# An antibody against UPF0122 protein GX760_00130, mutation by mutation

The surface this antibody Fv covers is mostly helical, with a hydrophobic patch beside a stretch rich in acidic side chains. It belongs to UPF0122 protein GX760_00130 from Erysipelothrix sp. Nothing here is measured in a lab: structures and outcomes alike are computed predictions.

Target sequence, possibly a single domain: MLQNNTYFNNLLAWYGTLLTDKQAEIMQSYYEDDLSISEIADNNGVSRAAVHDTLKRAQDILEHYENTLKMVSKFEQRQKYYSKLMDLDIIEVSDIVKRLEEIE

Starting design: VH: QVQLLESGGGLVQPGGSLRLSCAASGFIFFKAIMSWVRQAPGKGLEWVSGIFDDGGNTYYADSVKGRFTISRDNSKNTLYLQMNSLRAEDTAVYYCARGRGYRRPPSALAYWGQGTLVTVSS VL: QSVLTQPPSASGTPGQRVTISCSGSSSNIGSSHVSWYQQLPGTAPKLLIYKNSIRKSGVPDRFSGSKSGTSASLAISGLQSEDEADYYCSAVDKSLNRHVFGGGTKLTVL

Folding the sequences together gives this model.
């Protein structure tokens, strides 16, 4: 089943610093850099199976954080409301929305 | 697909000001570490300025410090470079670039825009 | 004047191997990863090599990078006419707390 690269890139943006450096590097190589598992294995001097296992563990960690904290889904919901507030075209409201986005 | 689109370049007199914009799409902009890099005509690349994801940590090349201000508007997915007290030697193509990954600082500049030309001439 | 030193030009004939050097110091190449950028005529730079030796997706395996001490090297084997470009090395300089670039090398394919 094809995993959405946008989905895992979003999880990496929110939670990637909570991964080990090795996990984050391999996830980034696969999802952002569009490298194959074979290329990642060669670059890291490990087997293809080790890369696959690292990807699966990192995916599970990221999904666990999102299932628990829901930071990505809540951010997307907040963006909808911020957009509606900005559409009011009221300077004071727009200034407050910008302050809210700064604490995100 | 990551896209970076610079705008705001043009002709300006010495001592003048100009604000560059870089519209970003295809990634979570407010988590990204962003830079401006310039290239004078026929010359090499010069890193100009960078900004961390929190917007509060900014850094500058000595050649522009005190004259240029990098900033970001995360609500508009836009990076800015305010250039004041412009000099002839600031004439260059200015590129918007995104760092690889989300670690501070990034070790490489993975994505680049097409550039916008700034000409400082009387 | 660039912080990292590259030869201003290099040349080779198709099929040859060429090497582009990049000299730095302990505060940049000696303590940080090196990246390399290719700039084709009239285009923006693009990332070619990162983390000293890792090719970005789509970069042919005839491009290779290495680092030793405070110096780095980009090698291009099996030189082709489309490799004619400017090449830049880069690293974070921990003393200056910023990215630094080499002066660039114009590669001519004869």
């Amino acid at each position: 089943m094809l995993q959405n690269n946008t989905y895992f890139n979003n999880l990496l943006a929110w939670y990637g610093t909570l991964l080990t450096d090795k996990q984050a590097e391999i996830m980034q190589s696969y999802y952002e850099d569009d490298l194959s598992i074979s290329e990642i294995a060669d670059n890291n001097g490990v087997s293809r199976a080790a890369v696959h296992d690292t990807l699966k563990r990192a995916q599970d960690i990221l999904e666990h954080y999102e299932n628990t904290l829901k930071m990505v889904s809540k951010f997307e919901q907040r963006q909808k409301y911020y957009s509606k507030l900005m559409d009011l075209d009221i300077i004071e409201v727009s200034d407050i929305v910008k302050r809210l986005e700064e604490i995100e | 697909q990551v896209q970076l689109l610079e705008s705001g370049g043009g002709l300006v007199q010495p001592g003048g000001s100009l604000r560059l914009s870089c519209a970003a799409s295809g990634f979570i902009f407010f988590k990204a570490i962003m830079s401006w890099v310039r290239q004078a005509p026929g010359k090499g690349l010069e890193w100009v300025s960078g900004i961390f994801d929190d917007g509060g940590n900014t850094y500058y090349a000595d050649s522009v410090k005190g004259r240029f201000t990098i900033s970001r508007d995360n609500s508009k997915n836009t990076l800015y470079l305010q250039m004041n007290s412009l000099r002839a030697e600031d004439t260059a193509v200015y590129y918007c670039a995104r760092g690889r990954g989300y670690r501070r600082p990034p070790s490489a500049l993975a994505y680049w825009g097409q550039g916008t030309l700034v000409t400082v001439s009387s | 004047q660039s912080v990292l030193t590259q030869p201003p030009s290099a040349s080779g004939t198709p099929g040859q191997r060429v090497t582009i050097s990049c000299s730095g110091s302990s505060s940049n190449i000696g303590s940080s990863h090196v990246s390399w950028y290719q700039q084709l005529p009239g285009t923006a730079p693009k990332l070619l090599i990162y983390k000293n030796s890792i090719r970005k997706s789509g970069v042919p395996d005839r491009f290779s990078g290495s680092k030793s001490g405070t110096s780095a090297s980009l090698a291009i084997s099996g030189l082709q006419s489309e490799d004619e470009a400017d090449y830049y090395c880069s690293a974070v300089d921990k003393s200056l707390n910023r990215h630094v670039f080499g002066g660039g090398t114009k590669l001519t394919v004869l």

Numbering runs sequentially along each chain, and antibody residues are marked heavy or light. Each candidate is built on and compared with the template, the best design so far.

## Candidate 1

What happens in CDR-H3 with asparagine in place of heavy Arg98, tyrosine in place of heavy Arg100 and arginine in place of heavy Tyr102?

Result: It ranks far lower. In the template, heavy Arg98 forms a salt bridge with target Glu32, heavy Arg100 pairs with target Glu25 and Asp33, and heavy Tyr102 rests on target Leu12 and Ala13. The candidate has no reliable pose, plausibly because two positive charges facing an acidic surface are gone.

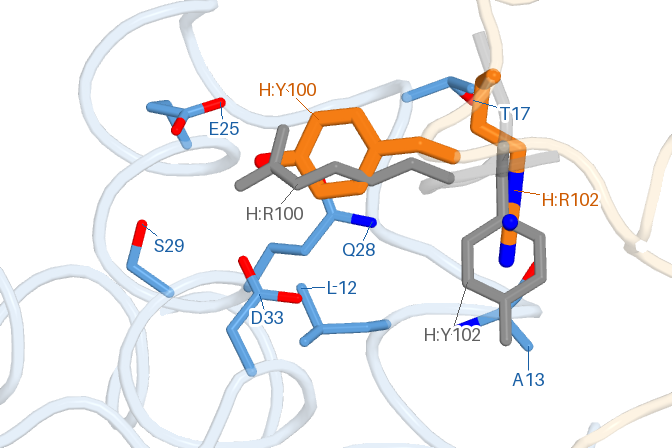
Arginine at heavy 102 and tyrosine at heavy 100, laid onto the template's pose near target Leu12, Ala13, Glu25 and Asp33, with old side chains gray, new ones orange and target residues blue. Throughout, dashed lines are the polar contacts of just the one model drawn; the discussion ignores those that don't recur across predictions.

## Candidate 2

How about isoleucine in place of heavy Lys31, asparagine in place of heavy Arg98 and serine in place of light Ile54?

Result: This ranks far lower, and its placement is uncertain. In the template, heavy Lys31 in CDR-H1 lies against target Ala13 and Trp14, and light Ile54 in CDR-L2 against target Asn43. Losing heavy Arg98 is common to both candidates so far, which makes its salt bridge a suspect.

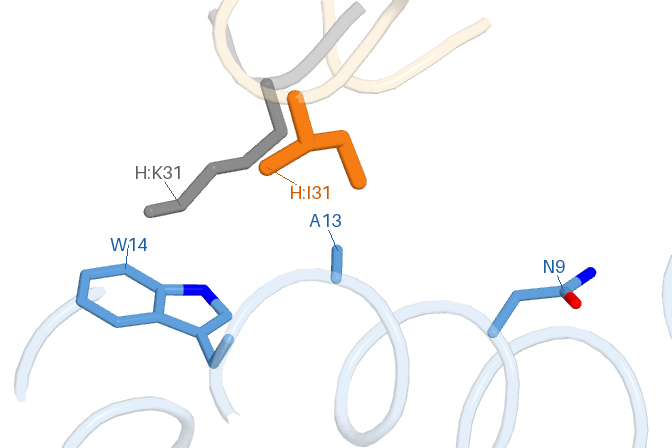
Isoleucine at heavy 31, near target Ala13 and Trp14.

## Candidate 3

What comes of valine in place of heavy Tyr102, tyrosine in place of heavy Arg103 and glycine in place of light Ser57?

Result: It ranks about the same. The valine keeps target Ala13 but loses Leu12. Heavy 103 trades a salt bridge with target Asp21 and a hydrogen bond to the Leu19 backbone for packing on Gly16, Thr17 and Ala24 and a hydrogen bond to Gln28. Light 57, in CDR-L2, shifts its hydrogen bond from the backbone of target Asp34 to that of Asp33. Gains and losses may cancel, and the template stays.

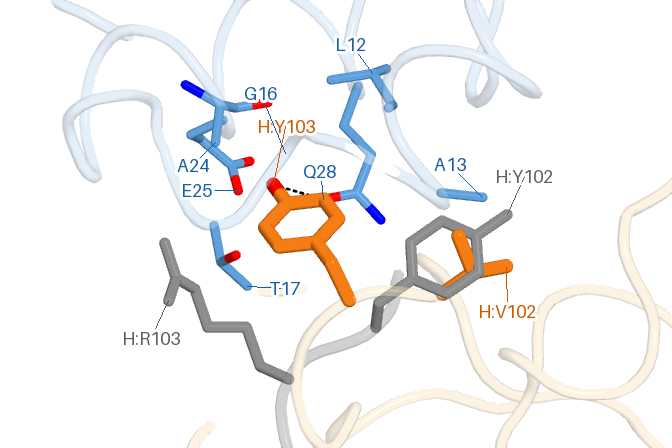
Tyrosine at heavy 103 and valine at heavy 102 near target Ala13, Thr17 and Gln28, with the template laid onto the new pose.

## Candidate 4

What about glycine in place of heavy Arg100, phenylalanine in place of light Tyr50 and leucine in place of light Ile54?

Result: The candidate ranks far lower and cannot be placed with confidence. Glycine removes the arginine's salt bridges, while phenylalanine lacks the hydroxyl with which framework residue light Tyr50 bonds to target Asp33. That aspartate thus loses both partners, a likely cost.

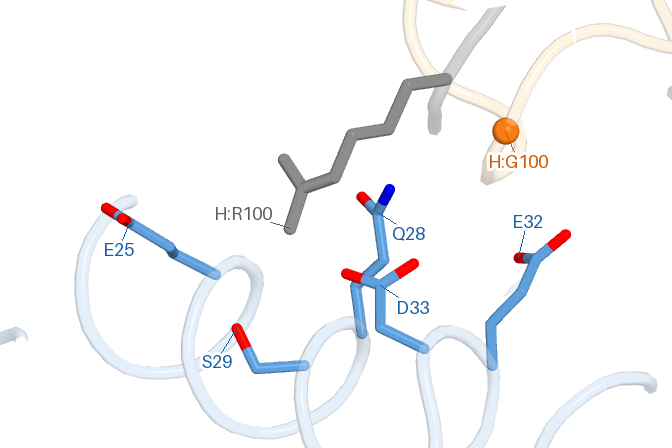
Glycine at heavy 100, near target Glu25, Gln28 and Asp33.

## Candidate 5

What do tyrosine in place of heavy Phe30 and phenylalanine in place of heavy Tyr111 do?

Result: The ranking holds level. Heavy 30, in CDR-H1, still packs against target Trp14 and Phe75 and adds a hydrogen bond to Trp14, without evident benefit. Heavy 111, in CDR-H3, only grazes target Glu32 with either ring.

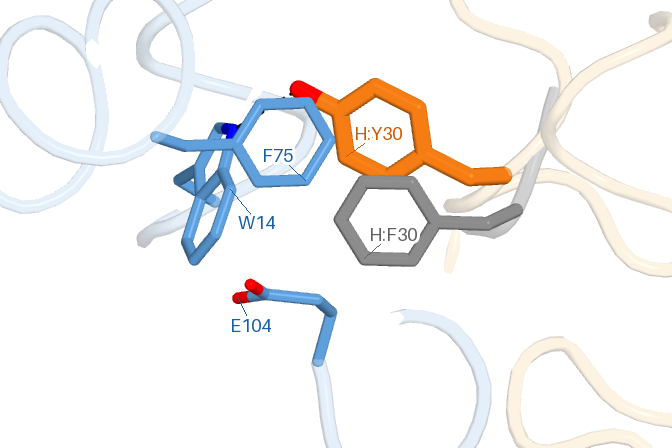
Tyrosine at heavy 30, near target Trp14 and Phe75.

## Candidate 6

How does the design fare with histidine in place of heavy Lys31 and arginine in place of heavy Tyr102?

Result: It ranks lower, with no dependable pose. Both original side chains lean on target Ala13. A charged arginine may suit that nonpolar spot poorly, though the histidine could be responsible too.

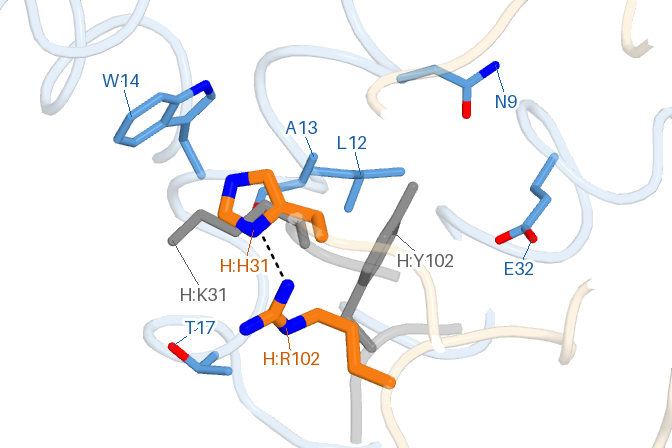
Arginine at heavy 102 and histidine at heavy 31, near target Leu12, Ala13 and Trp14.

## Candidate 7

What happens with valine in place of heavy Gly101?

Result: This single mutation ranks lower and leaves the pose in doubt. The CDR-H3 glycine brushes target Gln28 and Glu32. A side chain here may crowd the target or restrict a backbone shape that glycine adopts easily.

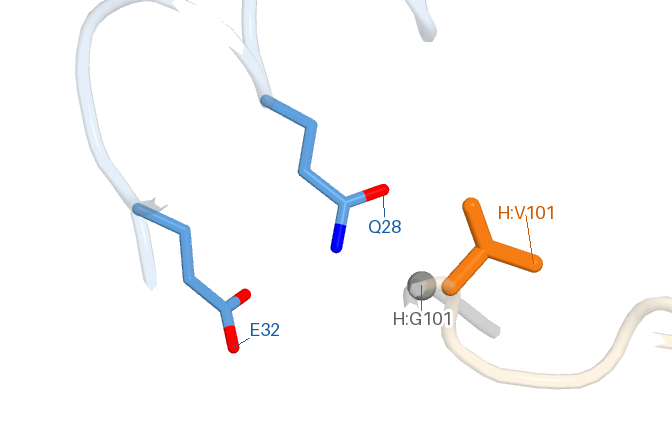
Valine at heavy 101, near target Gln28 and Glu32.

## Candidate 8

What about tyrosine in place of heavy Ile28, glutamate in place of heavy Arg100 and serine in place of light Ile54?

Result: The trio ranks lower, and no trustworthy pose emerges. Heavy Ile28, in CDR-H1, fits against target Asn10 and Ala13, where a ring may be too bulky. Glutamate would also put negative charge beside target Glu25 and Asp33, and serine shrinks the side chain that meets target Asn43.

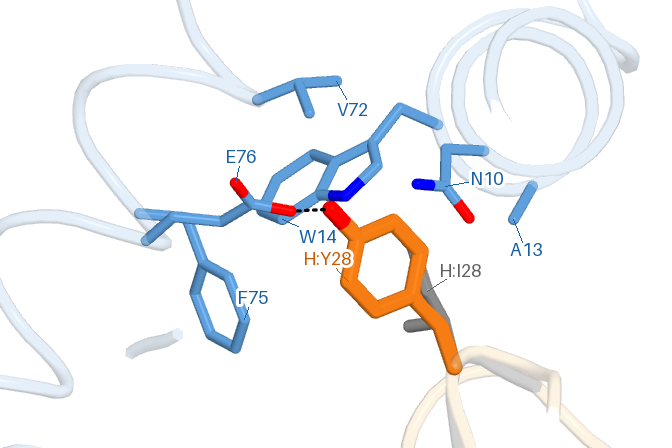
Tyrosine at heavy 28, near target Asn10, Ala13 and Trp14.

## Candidate 9

What does isoleucine in place of heavy Tyr111 do?

Result: The rank is essentially unchanged. The tyrosine's faint contact with target Glu32 disappears, and isoleucine makes no lasting one. In this template the position seems to contribute little.

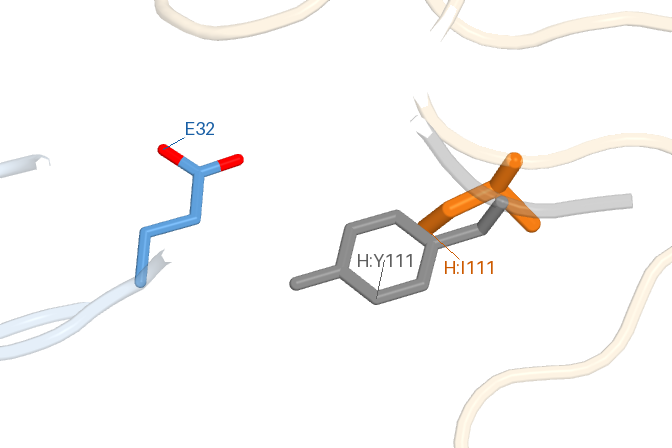
Isoleucine at heavy 111, near target Glu32.

## Candidate 10

What follows from tyrosine in place of heavy Phe30 and serine in place of heavy Arg100?

Result: This pair ranks lower, without a well-defined pose. The same tyrosine is tolerated in candidate 5, so suspicion falls on serine, which is too short and uncharged to replace the salt bridges to target Glu25 and Asp33.

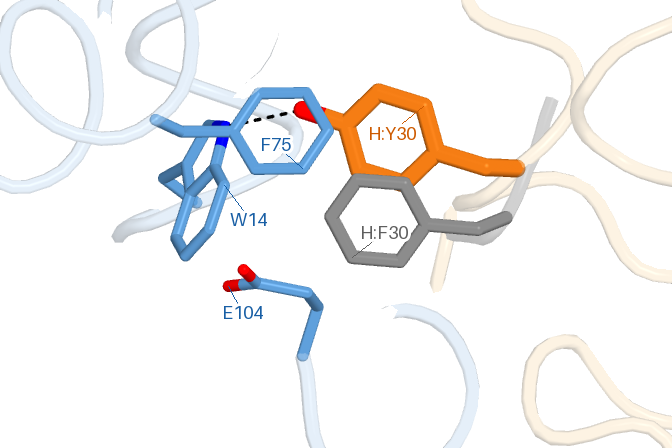
Tyrosine at heavy 30, beside target Trp14, Phe75 and Glu104.

## Candidate 11

How about isoleucine in place of heavy Phe30 and glycine in place of heavy Arg103?

Result: It ranks higher, and both mutations enter the template. Isoleucine keeps the packing on target Trp14 and Phe75, which heavy Ile28 joins by reaching Trp14. Glycine gives up the bonds to target Asp21 and Leu19 and just skims Thr17, but neighboring heavy Arg104 now hydrogen-bonds to the backbone of target Gly16 and Leu19.

Heavy Tyr102 loses target Leu12, while framework residue heavy Asp73 no longer sits near the like charge of target Glu101. The loop may be settling differently, but neither mutation can be credited alone.

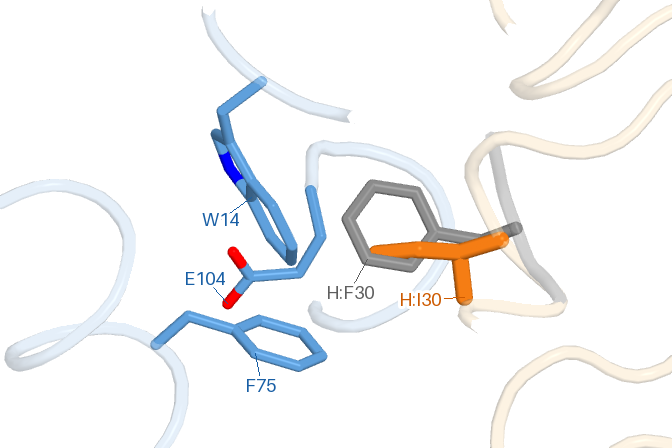
Isoleucine at heavy 30, near target Trp14 and Phe75.

## Candidate 12

What comes of isoleucine in place of heavy Asp54 and lysine in place of heavy Tyr102?

Result: The design ranks lower. Heavy 54, in CDR-H2, has no steady contact either way. The lysine lies on target Thr17 instead of Ala13, heavy Arg104 loses its bonds to the target backbone, and heavy Asp73 again approaches target Glu101. The lysine is the likelier cause.

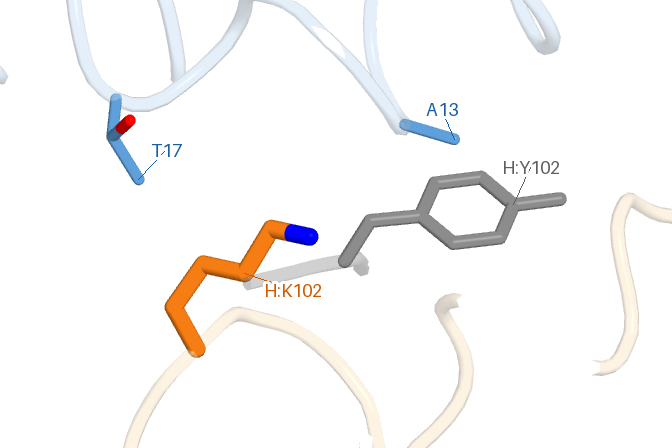
Lysine at heavy 102 near target Ala13 and Thr17, with the template laid onto the new pose.

## Candidate 13

What happens with tryptophan in place of heavy Lys31, glutamate in place of heavy Gly103 and methionine in place of light Tyr50?

Result: It ranks far lower. Tryptophan keeps the contacts with target Ala13 and Trp14, but glutamate brings its negative charge close to target Glu25. Methionine touches target Asp33 without the tyrosine's hydrogen bond, and heavy Arg104 lets go of the target backbone. Repulsion and lost hydrogen bonds probably add up.

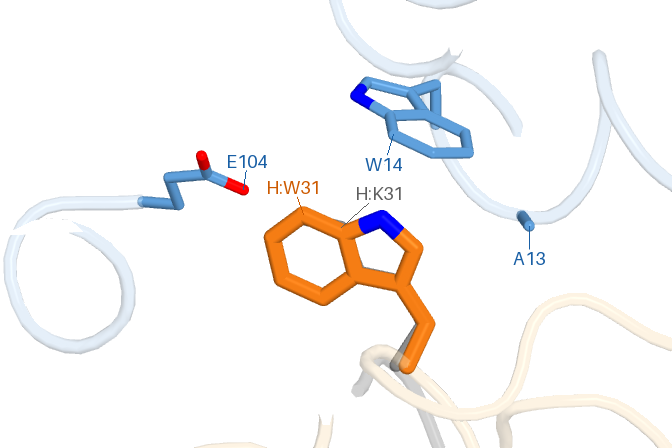
Tryptophan at heavy 31, near target Ala13 and Trp14.

## Candidate 14

What about arginine in place of heavy Gly101?

Result: On its own, it ranks lower. The arginine lies against target Gln28 without forming a salt bridge, and heavy Arg104 loses its bonds to target Gly16 and Leu19. Together with the valine result, this suggests the loop needs glycine's small size or flexibility.

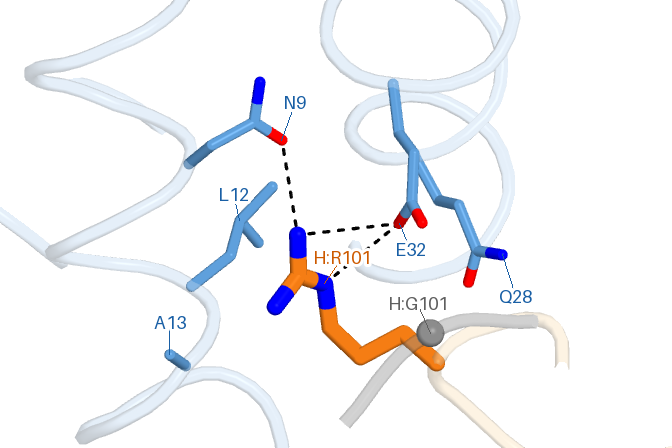
Arginine at heavy 101, near target Gln28 and Glu32.

## Candidate 15

What does asparagine in place of heavy Pro106 do?

Result: The mutation ranks higher and is carried forward. Neither side chain at this CDR-H3 position steadily touches the target, yet heavy Tyr111 now packs against and hydrogen-bonds to target Glu32. Heavy Arg100 loses its packing on target Gln28, and heavy Arg104 its bonds to the target backbone, so those bonds are evidently dispensable. Removing proline's rigid ring may let the loop reposition.

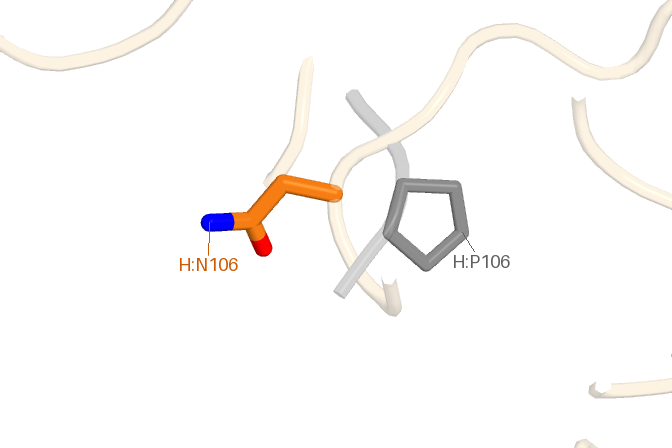
Asparagine at heavy 106, with no target residue close enough to draw.

## Candidate 16

How does glycine in place of heavy Tyr102 fare?

Result: It ranks lower. The contact with target Ala13 vanishes, and heavy Ile28 slips off target Trp14. Since valine is tolerated in candidate 3, the position appears to need some nonpolar bulk, though not necessarily a ring.

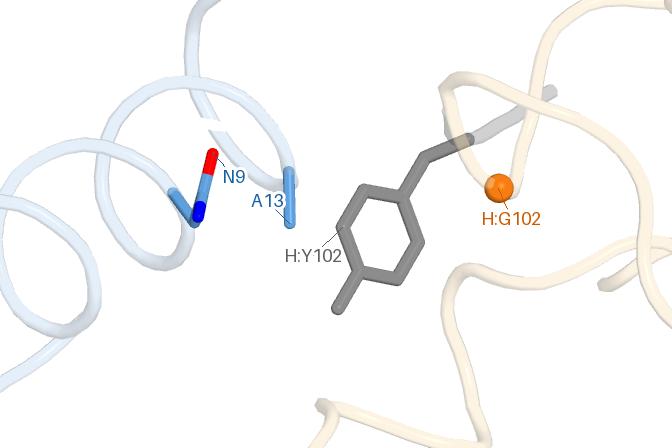
Glycine at heavy 102, near target Asn9 and Ala13.

## Candidate 17

What follows from serine in place of heavy Tyr111, asparagine in place of light Tyr50 and glycine in place of light Ile54?

Result: The combination ranks far lower. Serine loses the hold on target Glu32, asparagine only brushes target Glu25 and Asp33, and glycine scarcely meets target Asn43. All three seem too short to do their predecessors' work, and a new hydrogen bond from heavy Arg100 to target Ser29 does not compensate.

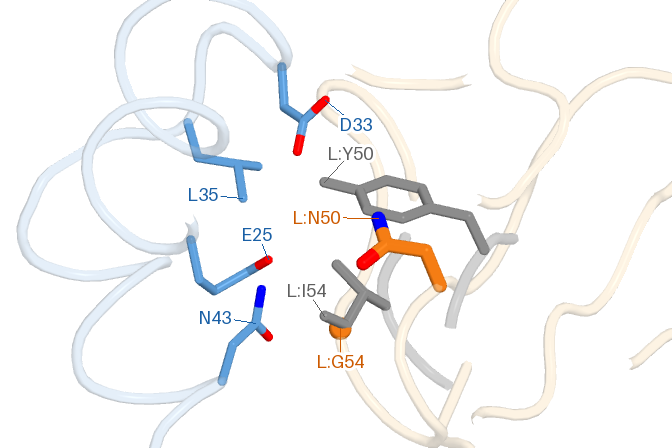
Asparagine at light 50 and glycine at light 54, near target Glu25, Asp33 and Asn43.

## Candidate 18

What about glycine in place of heavy Phe52, lysine in place of heavy Gly99 and proline in place of heavy Ala108?

Result: It ranks higher, and all three are kept. None of the new residues, at heavy 52 in CDR-H2 or heavy 99 and 108 in CDR-H3, steadily contacts the target. Heavy 99 loses a faint touch on target Glu32, light Ser57 stops packing on target Asp34, and heavy Arg104 regains its bond to target Gly16. The contacts do not explain the gain; loop shape or added positive charge might.

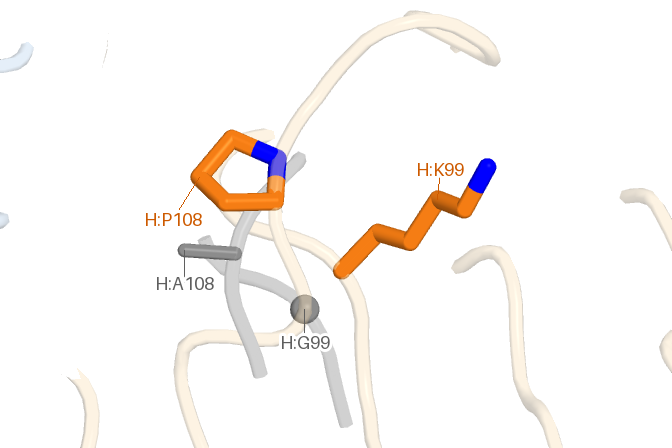
Lysine at heavy 99 and proline at heavy 108, with no target residue close enough to draw.

## What the target wants

Candidate 18 is the best design overall, ranking far higher than the start with a confidently predicted interface. Its mutations are all in the heavy chain: Ile30, Gly52, Lys99, Gly103, Asn106 and Pro108.

Final design: VH: QVQLLESGGGLVQPGGSLRLSCAASGFIFIKAIMSWVRQAPGKGLEWVSGIGDDGGNTYYADSVKGRFTISRDNSKNTLYLQMNSLRAEDTAVYYCARKRGYGRPNSPLAYWGQGTLVTVSS VL: QSVLTQPPSASGTPGQRVTISCSGSSSNIGSSHVSWYQQLPGTAPKLLIYKNSIRKSGVPDRFSGSKSGTSASLAISGLQSEDEADYYCSAVDKSLNRHVFGGGTKLTVL

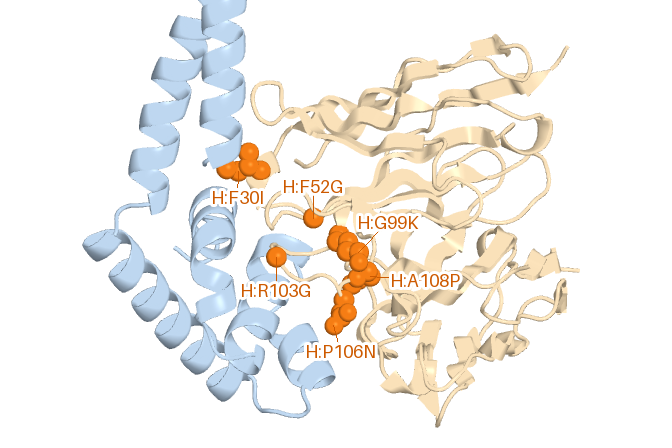
The final complex, with the target pale blue, the binder pale orange and side chains that differ from the start as orange spheres.

On the acidic stretch, the predictions favor long, positive side chains: heavy Arg98 for target Glu32, heavy Arg100 for target Glu25 and Asp33, and light Lys51 for target Glu25. Tyrosines add hydrogen bonds, light Tyr50 to target Asp33 and heavy Tyr111 to target Glu32, while light Ile54 covers target Asn43. Every candidate replacing heavy Arg98, heavy Arg100, light Tyr50 or light Ile54 ranks lower, though always with other mutations present.

On the hydrophobic patch, they favor nonpolar packing. Heavy Ile28 and the stem of heavy Lys31 cover target Ala13 and Trp14, heavy Tyr102 rests on Ala13, and heavy Ile30 ends up against target Phe75 and Glu104.

Within CDR-H3, they favor glycine at heavy 101, whose backbone bonds to target Glu32 in the final design, and asparagine over proline at heavy 106, away from the surface. They weigh against acidic residues facing target Glu25, a side chain at heavy 101, and either a positive charge or glycine at heavy 102.